# Building a nanobody interface on YusV

The target is YusV from Bacillales, the probable ATP-binding protein of a siderophore transport system (the sequence may be one domain of it).

Target sequence: MLEVKDIEVSYDGITNVVDHVSFSIDRPALVGILGPNGAGKSTLIKGMLKLIPSKGELFFRGQPLKKMQKEVAYVEQKSAIDYTFPITVRECVSLGLYPKLRLMQKLTKKHWQQVDAALEKVKMVEYKNRQIGELSGGQFQRVLIARTLVQEASLIFLDEPFVGIDATSEKIIMDILRSFRDEGKMIMIVHHDLGKVDHYFDEIIMMDKKLIAYGPTKETFVQSNIIGTYGAALGLGVL

Starting nanobody, numbered sequentially along the chain: QVQLQESGGGLVQAGGSLRLSCAASGNFEGLLVMGWYRQAPGKEREFVAAILISGTAKYADSVKGRFTISRDNAKNTVYLQMNSLKPEDTAVYYCASRFAGYWGQGTQVTVSS

This is the structural model for those sequences.
Amino acid sequence: MLEVKDIEVSYDGITNVVDHVSFSIDRPALVGILGPNGAGKSTLIKGMLKLIPSKGELFFRGQPLKKMQKEVAYVEQKSAIDYTFPITVRECVSLGLYPKLRLMQKLTKKHWQQVDAALEKVKMVEYKNRQIGELSGGQFQRVLIARTLVQEASLIFLDEPFVGIDATSEKIIMDILRSFRDEGKMIMIVHHDLGKVDHYFDEIIMMDKKLIAYGPTKETFVQSNIIGTYGAALGLGVL
Amino acid sequence: QVQLQESGGGLVQAGGSLRLSCAASGNFEGLLVMGWYRQAPGKEREFVAAILISGTAKYADSVKGRFTISRDNAKNTVYLQMNSLKPEDTAVYYCASRFAGYWGQGTQVTVSS
């Protein structure tokens, strides 16, 4: 299903921020990428997607990334976005259609119906003409999920999507992400908090620059792997 | 990753015109929304204009009717045509992408009386 081969990222050509990470996931899943701050989690996603210079390869459903870029969605951290930008909710979501359209193509009535339907699914349709700067963090994250809905991607990457959001937004987003998995999609999530790992993820990848462990959450999210991943950062390796 | 390079700034008399250019390179998602911000001495950076990949343009109220943003998809270049320039338009103009997540180095525009 997903094969990731030998991902390596170095900014100075000497020190690897992501060091030869390889793994495979053989079925549609909600996959958590876990590790301490500075572990290279977001860098791994960017390296996998070739958004930054990197070595290694990604294959999805037997196809290399370069043949399926239109089927890949990447949702960056909310903190990387200037909320003062004067774009409406509806306009933001409509941008998700463009990986499969010509540049500057006028959107049809059917396209706008898709946008409104996606906003309905995230319970934001009444906000469609609102500026994104007027939204809460949870509301804006739901808008970013709606943008992903209209893209109809098969491989979805989210960078810390649950940081700073309310419980209602978390539930709406999780329900949609589980629906994606149930439709046969692969979802990869960079996640920092350890408290809800079993609730969120079917499978996990634990890393600190290198891969420490990966597999089904119940078998992988165990004390020895947590200590191996977080022990130096939290002092747990001394205990 | 998106790289942005501004050009076209300079000194102009009040009532004159300038055309700013921003050459962009990078992944498709970095090109979905592009625009211009400006910062006058002693003031905070402010929005000027933006263009969505759809071709839809957005403007600050202070520049509506005087400035026009456009996009050349073949060159991945965004233009800001600035007409009827006023001394209060004097600022460093920055190109931005990805909802202003990436910035160029800026180009100086000076409008004299």

Every structure here, and every verdict on binding, comes from a structure prediction model's rating of the interface, not from a laboratory measurement.

## CDR3 beside A80, I81 and F85

Q: The starting design is the first reference. A candidate carries two substitutions, L31F in CDR1 and G101V in CDR3. L31 has no lasting contact with the target, and G101 only grazes the target's A80. What does the pair do?

A: It is predicted to strengthen binding, and becomes the reference. V101 now rests against A80 and I81, while F31 still touches nothing. Elsewhere, the binder's Q1 gains a backbone hydrogen bond with K50, and I53 loses one with M104. Valine probably helps by offering apolar surface that glycine lacks, though the two substitutions are not separated.

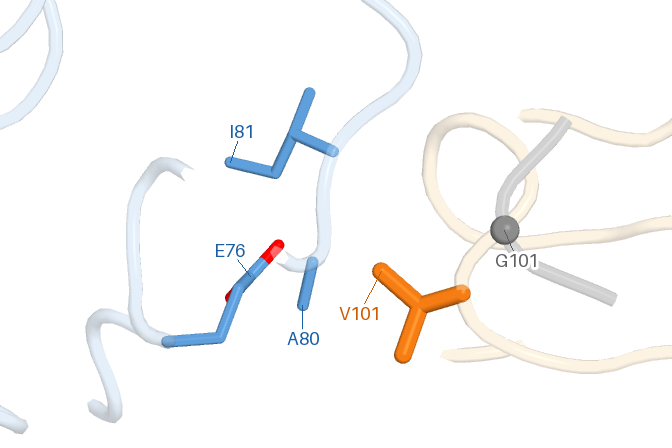
Close-up of G101V near target residues E76, A80 and I81, with the old side chain in gray, the new one in orange and the target in blue. These views use one predicted model apiece and draw its polar contacts as dashes; some don't hold up in repeat predictions, and the text doesn't count them.

Q: The next candidate makes one substitution in CDR3, F99M. F99 sits against the target's I81, F85 and I87, and its backbone hydrogen-bonds with D82. Is methionine a fair exchange for an aromatic ring?

A: The predicted effect is positive, and M99 joins the reference. It keeps all of those contacts and adds C92. The backbone bond with D82 survives the change of side chain. A likely reason is that methionine, slimmer and more flexible than phenylalanine, still suits these apolar neighbors.

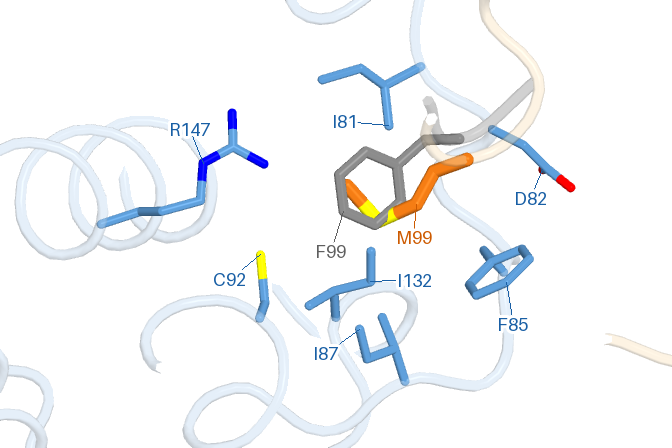
Close-up of F99M among target residues including I81, D82, F85, I87 and C92.

## CDR1 and CDR2 near P99 and Y98

Q: This candidate pairs E29N in CDR1 with I53V in CDR2. E29 lies against the target's P99 and its side chain hydrogen-bonds to Q151; I53 lies against Y98. Do these modest changes matter?

A: Binding is predicted to stay about the same, so the reference stands. N29 keeps P99 but trades Q151 for the backbone of Q69, and V53 stays on Y98. Nearby, F28 leaves Y98 and R102 for L49 and L51. The likely reading is that gains and losses roughly cancel, since each new side chain resembles the old one in character.

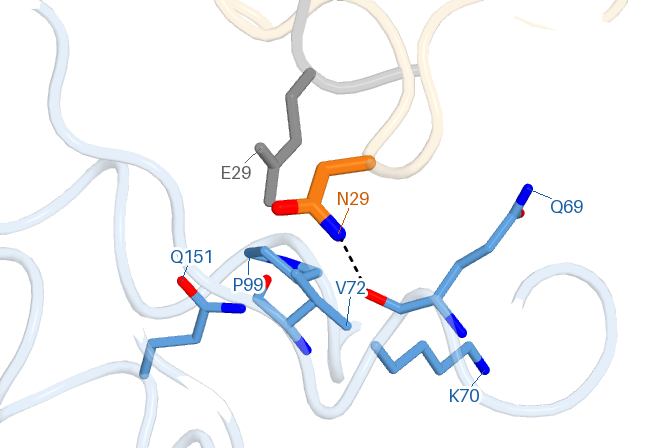
Close-up of E29N near target residues Q69, P99 and Q151.

## CDR3 between E76 and D82

Q: Now R98L, alone. The side chain of R98 forms a salt bridge with the target's E76 and a hydrogen bond to the backbone of Y74, although another positive charge, R147, lies close by. Would an apolar residue do better?

A: No: R98L is expected to reduce affinity, and R98 stays. L98 settles against F85 instead, and M99 loses its backbone bond with D82. Leucine carries no charge to pair with E76, which probably accounts for part of the decline.

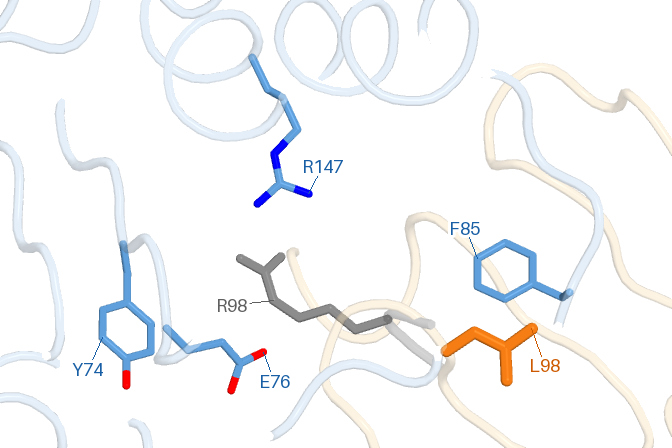
Close-up of R98L near target residues Y74, E76, F85 and R147.

Q: Two neighbors change together in the next candidate, A100G and V101P. A100 makes only slight contact with the target's A80 and D82; V101 leans on E76, A80 and I81. How well does this stretch tolerate glycine and proline?

A: The candidate scores far below the reference and is set aside. G100 touches nothing lasting, and P101 keeps only A80. R98 also loses its packing against E76. The shrinking apolar contact is a plausible cause, but the pair cannot show which substitution does more harm.

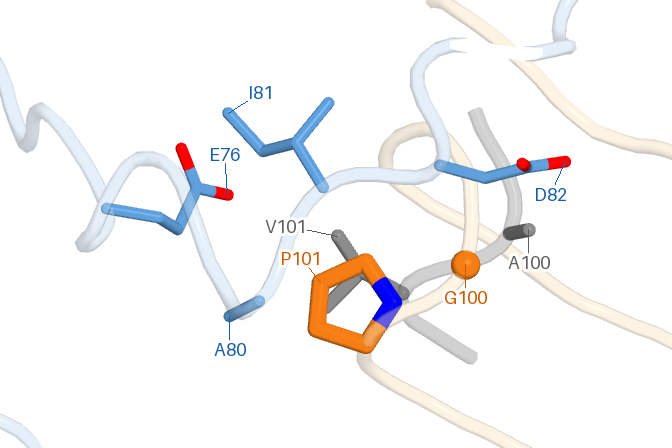
Close-up of A100G and V101P near target residues E76, A80, I81 and D82.

## CDR1 and CDR2 around Y98

Q: Four substitutions arrive at once: F28L and L32Y in CDR1, L52I and S54F in CDR2. F28 covers the target's Y98, P99 and R102; L32 meets L95 and Y98; L52 meets I87 and E91; S54 just brushes Y98 and Q105. Does more aromatic surface help?

A: The group is predicted to weaken binding greatly, so none of it is kept. L28 loses its contacts. Y32 touches Y98 and P99 and hydrogen-bonds to the backbone of Y98, I52 holds its place, and F54 spreads over Y98, Q105, K106 and L107. With so much gained, the contacts do not explain so large a drop.

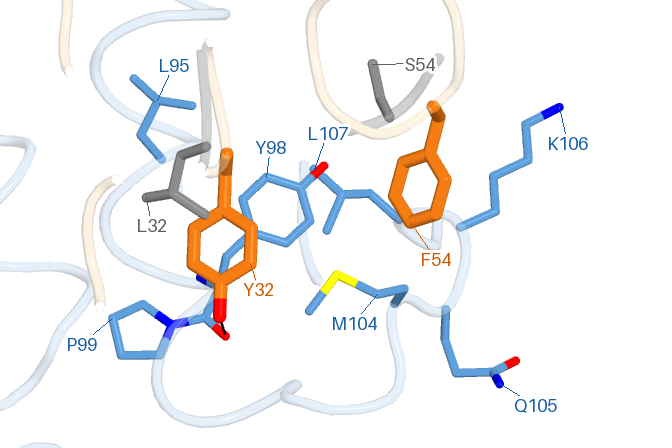
Close-up of L32Y and S54F near target residues including L95, Y98, P99, Q105 and L107.

Q: S54 is next changed by itself, to aspartate: S54D. The serine has only faint contact with the target's Y98 and Q105. Does a negative charge here register?

A: Hardly; predicted binding is about level with the reference, which keeps S54. D54 still meets Y98 lightly and no longer reaches Q105. A side chain with so little contact probably has little to lose.

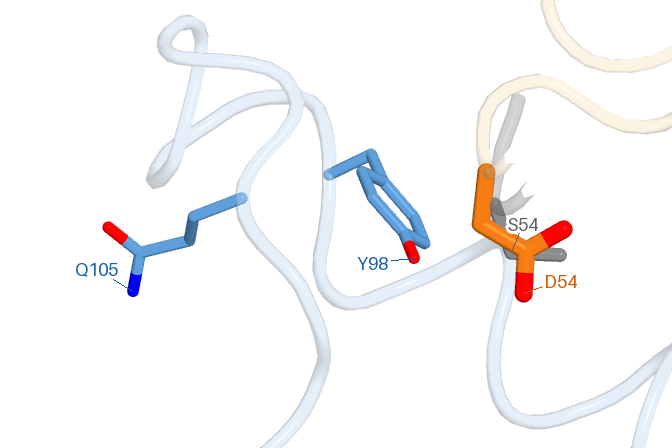
Close-up of S54D near target residues Y98 and Q105.

Q: Another pair spans two loops, I53P in CDR2 and A100V in CDR3. I53 sits on the target's Y98, and A100 has its slight contact with A80 and D82. Can both positions take a bulkier or stiffer residue?

A: This candidate is predicted to diminish binding, and the reference is unchanged. Locally, the contacts grow: P53 reaches L95 and Y98 and gains a backbone hydrogen bond with M104, while V100 presses on D82. Yet F28 lets go of Y98 and R102, and E29 of P99. Those losses may contribute, but the cause remains unclear.

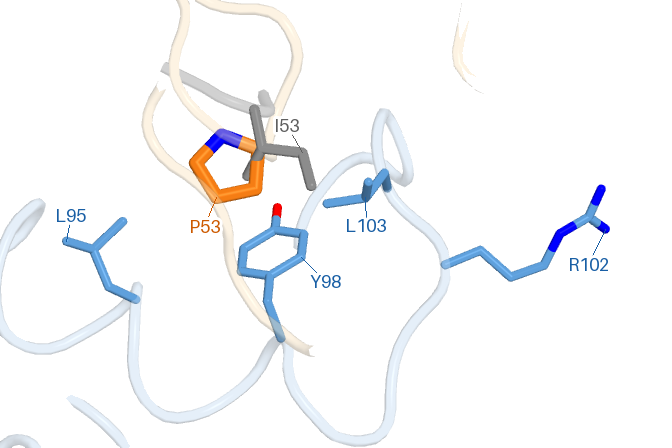
Close-up of I53P near target residues L95, Y98, R102 and L103.

Q: A broader candidate combines F28L, L32G, L52P and A100G. In the reference, F28 covers the target's Y98, P99 and R102, L32 meets L95 and Y98, L52 meets I87 and E91, and A100 makes slight contact with A80 and D82. What follows from trimming all four?

A: A large drop in predicted affinity, and the reference holds. L28 has only faint contact with L51 and Q69, G32 with L95, and G100 with A80; P52 touches nothing lasting. S54 gains a hydrogen bond to Y98. The broad loss of apolar contact fits the result, but no single substitution can be blamed.

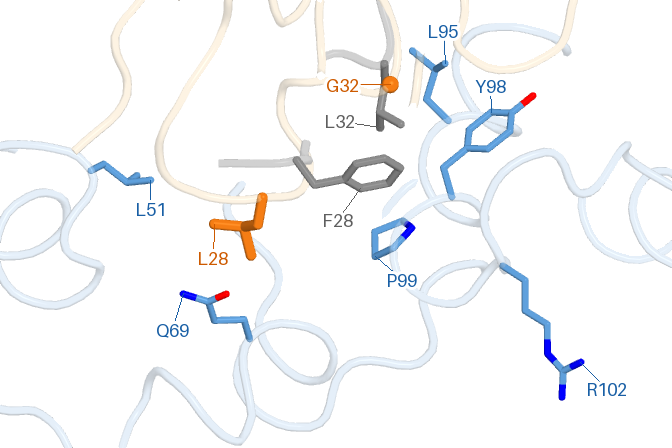
Close-up of F28L and L32G near target residues including L51, Q69, L95, Y98 and P99.

## CDR3 and CDR2 facing F85

Q: Position 99 returns with M99R. M99 lies among the target's I81, F85, I87 and C92, and its backbone bonds with D82. Can a long, charged side chain take its place?

A: M99R is predicted to weaken binding severely, so M99 remains. R99 keeps I81, F85 and the backbone bond, but loses I87 and C92 and comes close to the like charge of R147. The whole binder shifts, and Y37 gives up its hydrogen bond to D82. A positive charge probably suits neither the apolar neighbors nor R147.

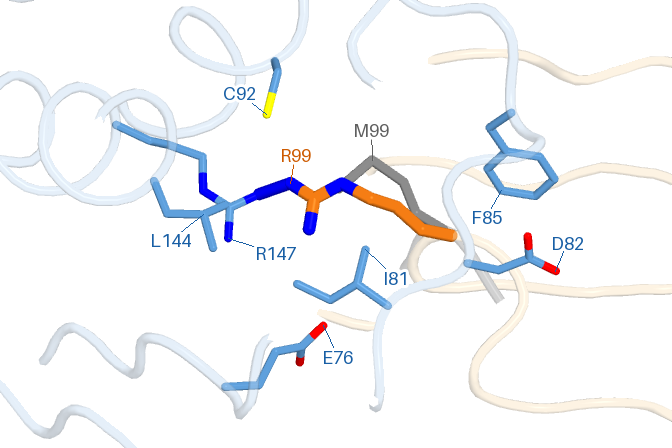
Close-up of M99R near target residues including I81, D82, F85, C92 and R147.

Q: A100H tests the neighboring position alone. A100 has only light contact with the target's A80 and D82. Is there room for a ring?

A: The predicted effect is strongly negative, and A100 stays. H100 does find D82 and F85, but M99 loses I87, V101 loses A80 and E29 loses P99. The larger side chain probably disturbs its neighbors more than its own contacts repay.

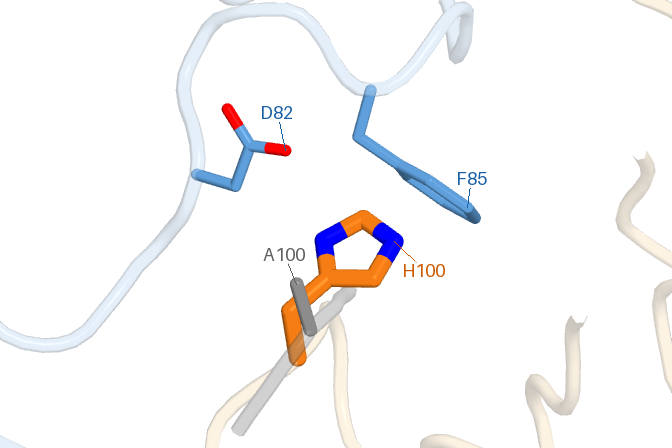
Close-up of A100H near target residues D82 and F85.

Q: In CDR2, A50Y replaces another small residue. A50 rests against the target's F85. Does tyrosine's extra reach pay off?

A: It scores far below the reference, which keeps A50. Y50 touches F85 and P86 and hydrogen-bonds to E91, while F47 loses F85. More contact with a much worse prediction is a puzzle the contacts do not solve; crowding by the bulky ring is only a suspicion.

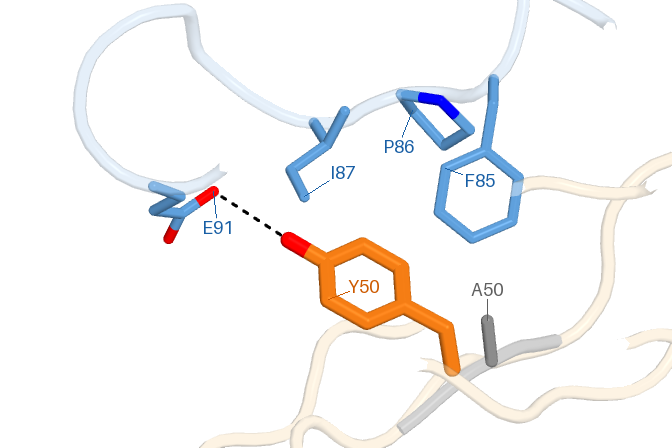
Close-up of A50Y near target residues F85, P86, I87 and E91.

## CDR1 between L51 and L103

Q: N27A and F28W come together. N27 just grazes the target's L51, and F28 covers Y98, P99 and R102. Does a larger aromatic improve on phenylalanine?

A: Predicted binding is essentially unchanged, and the reference stays put. A27 touches nothing. W28 moves to a different patch, L49, L51, Q69, V72 and Y74, with a side-chain hydrogen bond to the backbone of L49. One set of contacts seems to stand in for the other.

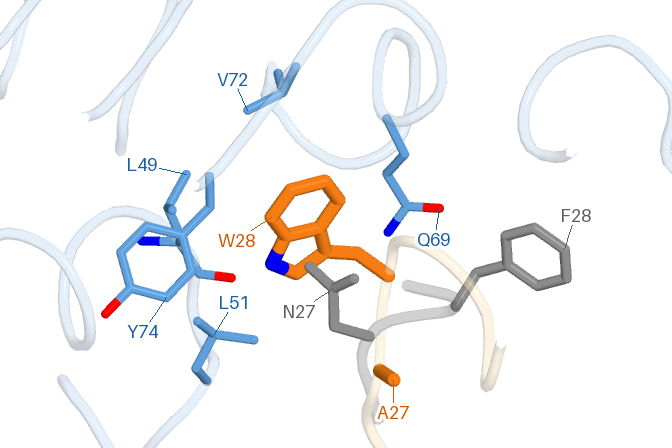
Close-up of N27A and F28W near target residues L49, L51, Q69, V72 and Y74, with the old binder laid onto the new pose.

Q: CDR1 is then rewritten with F28R, G30L, F31L and L32F. F28 covers the target's Y98, P99 and R102, L32 meets L95 and Y98, and G30 and F31 have no lasting contact. What does the new loop do?

A: It is expected to enhance affinity, and all four substitutions enter the reference. The R28 side chain hydrogen-bonds to the backbone of Y98, P99 and L101 and lies along L103. L31, the starting residue restored, also meets L103; F32 covers Y98 and P99; L30 touches nothing. Arginine's ability to hydrogen-bond with backbone groups is a likely contributor, but the four are not separated.

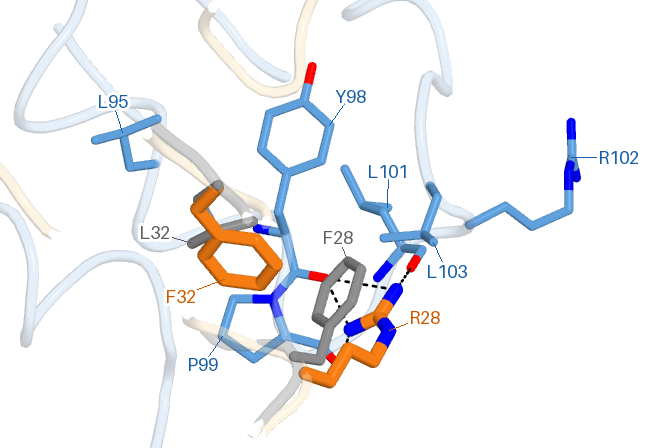
Close-up of F28R and L32F near target residues including Y98, P99, L101 and L103.

## CDR3 against I81 and I87

Q: M99F puts the original aromatic back into the new background. M99 touches the target's I81, F85 and I87, with its backbone bonded to D82. Does phenylalanine fit better now?

A: No, M99F is predicted to reduce affinity, and M99 stays. F99 keeps every one of those contacts and adds L95, so contacts alone do not explain the decline. It does agree with the earlier preference for methionine.

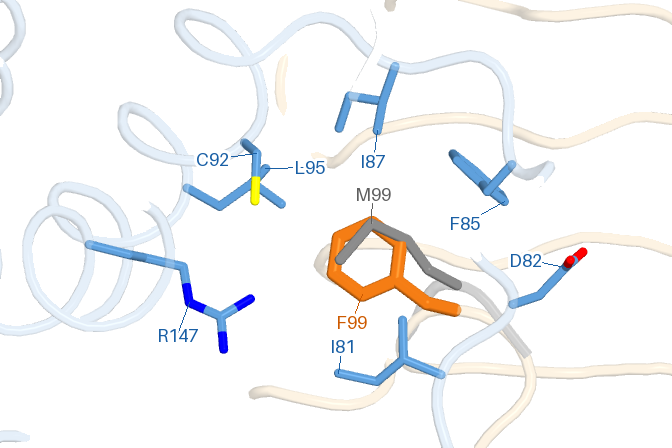
Close-up of M99F near target residues including I81, D82, F85, I87 and L95.

## The resulting design

The best design is the reference that carries G101V, F99M and the rewritten CDR1. It is predicted to bind far more strongly than the starting nanobody.

Final sequence: QVQLQESGGGLVQAGGSLRLSCAASGNRELLFVMGWYRQAPGKEREFVAAILISGTAKYADSVKGRFTISRDNAKNTVYLQMNSLKPEDTAVYYCASRMAVYWGQGTQVTVSS

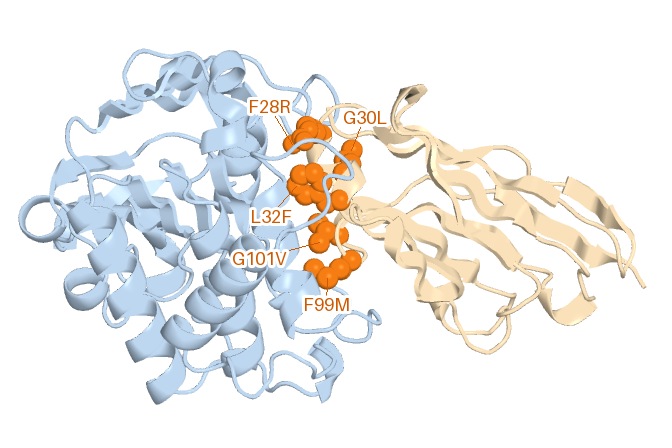
The whole final complex, with the target in pale blue, the binder in pale orange and the side chains that differ from the start as orange spheres.

## What this target wants from a binder

The predictions favor a slim, flexible apolar side chain at position 99, against I81, F85 and I87: methionine beats phenylalanine in two backgrounds, and arginine does badly. Position 98 favors a positive charge to pair with E76. Valine at 101 suits A80 and I81, though it was introduced alongside another change.

Positions 50 and 100 favor alanine. Tyrosine at 50 and histidine at 100 each do great harm alone, even while adding contacts, so contact by itself is a poor guide.

In CDR1, the favored loop has a hydrogen-bonding arginine at 28 and an aromatic at 32, facing Y98, P99 and L103, but that credit belongs to the group. Leucine at 28 appears only in groups that fare far worse. Position 54 tolerates aspartate, and K58, never varied, pairs with E91. What to avoid, on these predictions, is charge at 99, bulk at 50 or 100, and the loss of R98.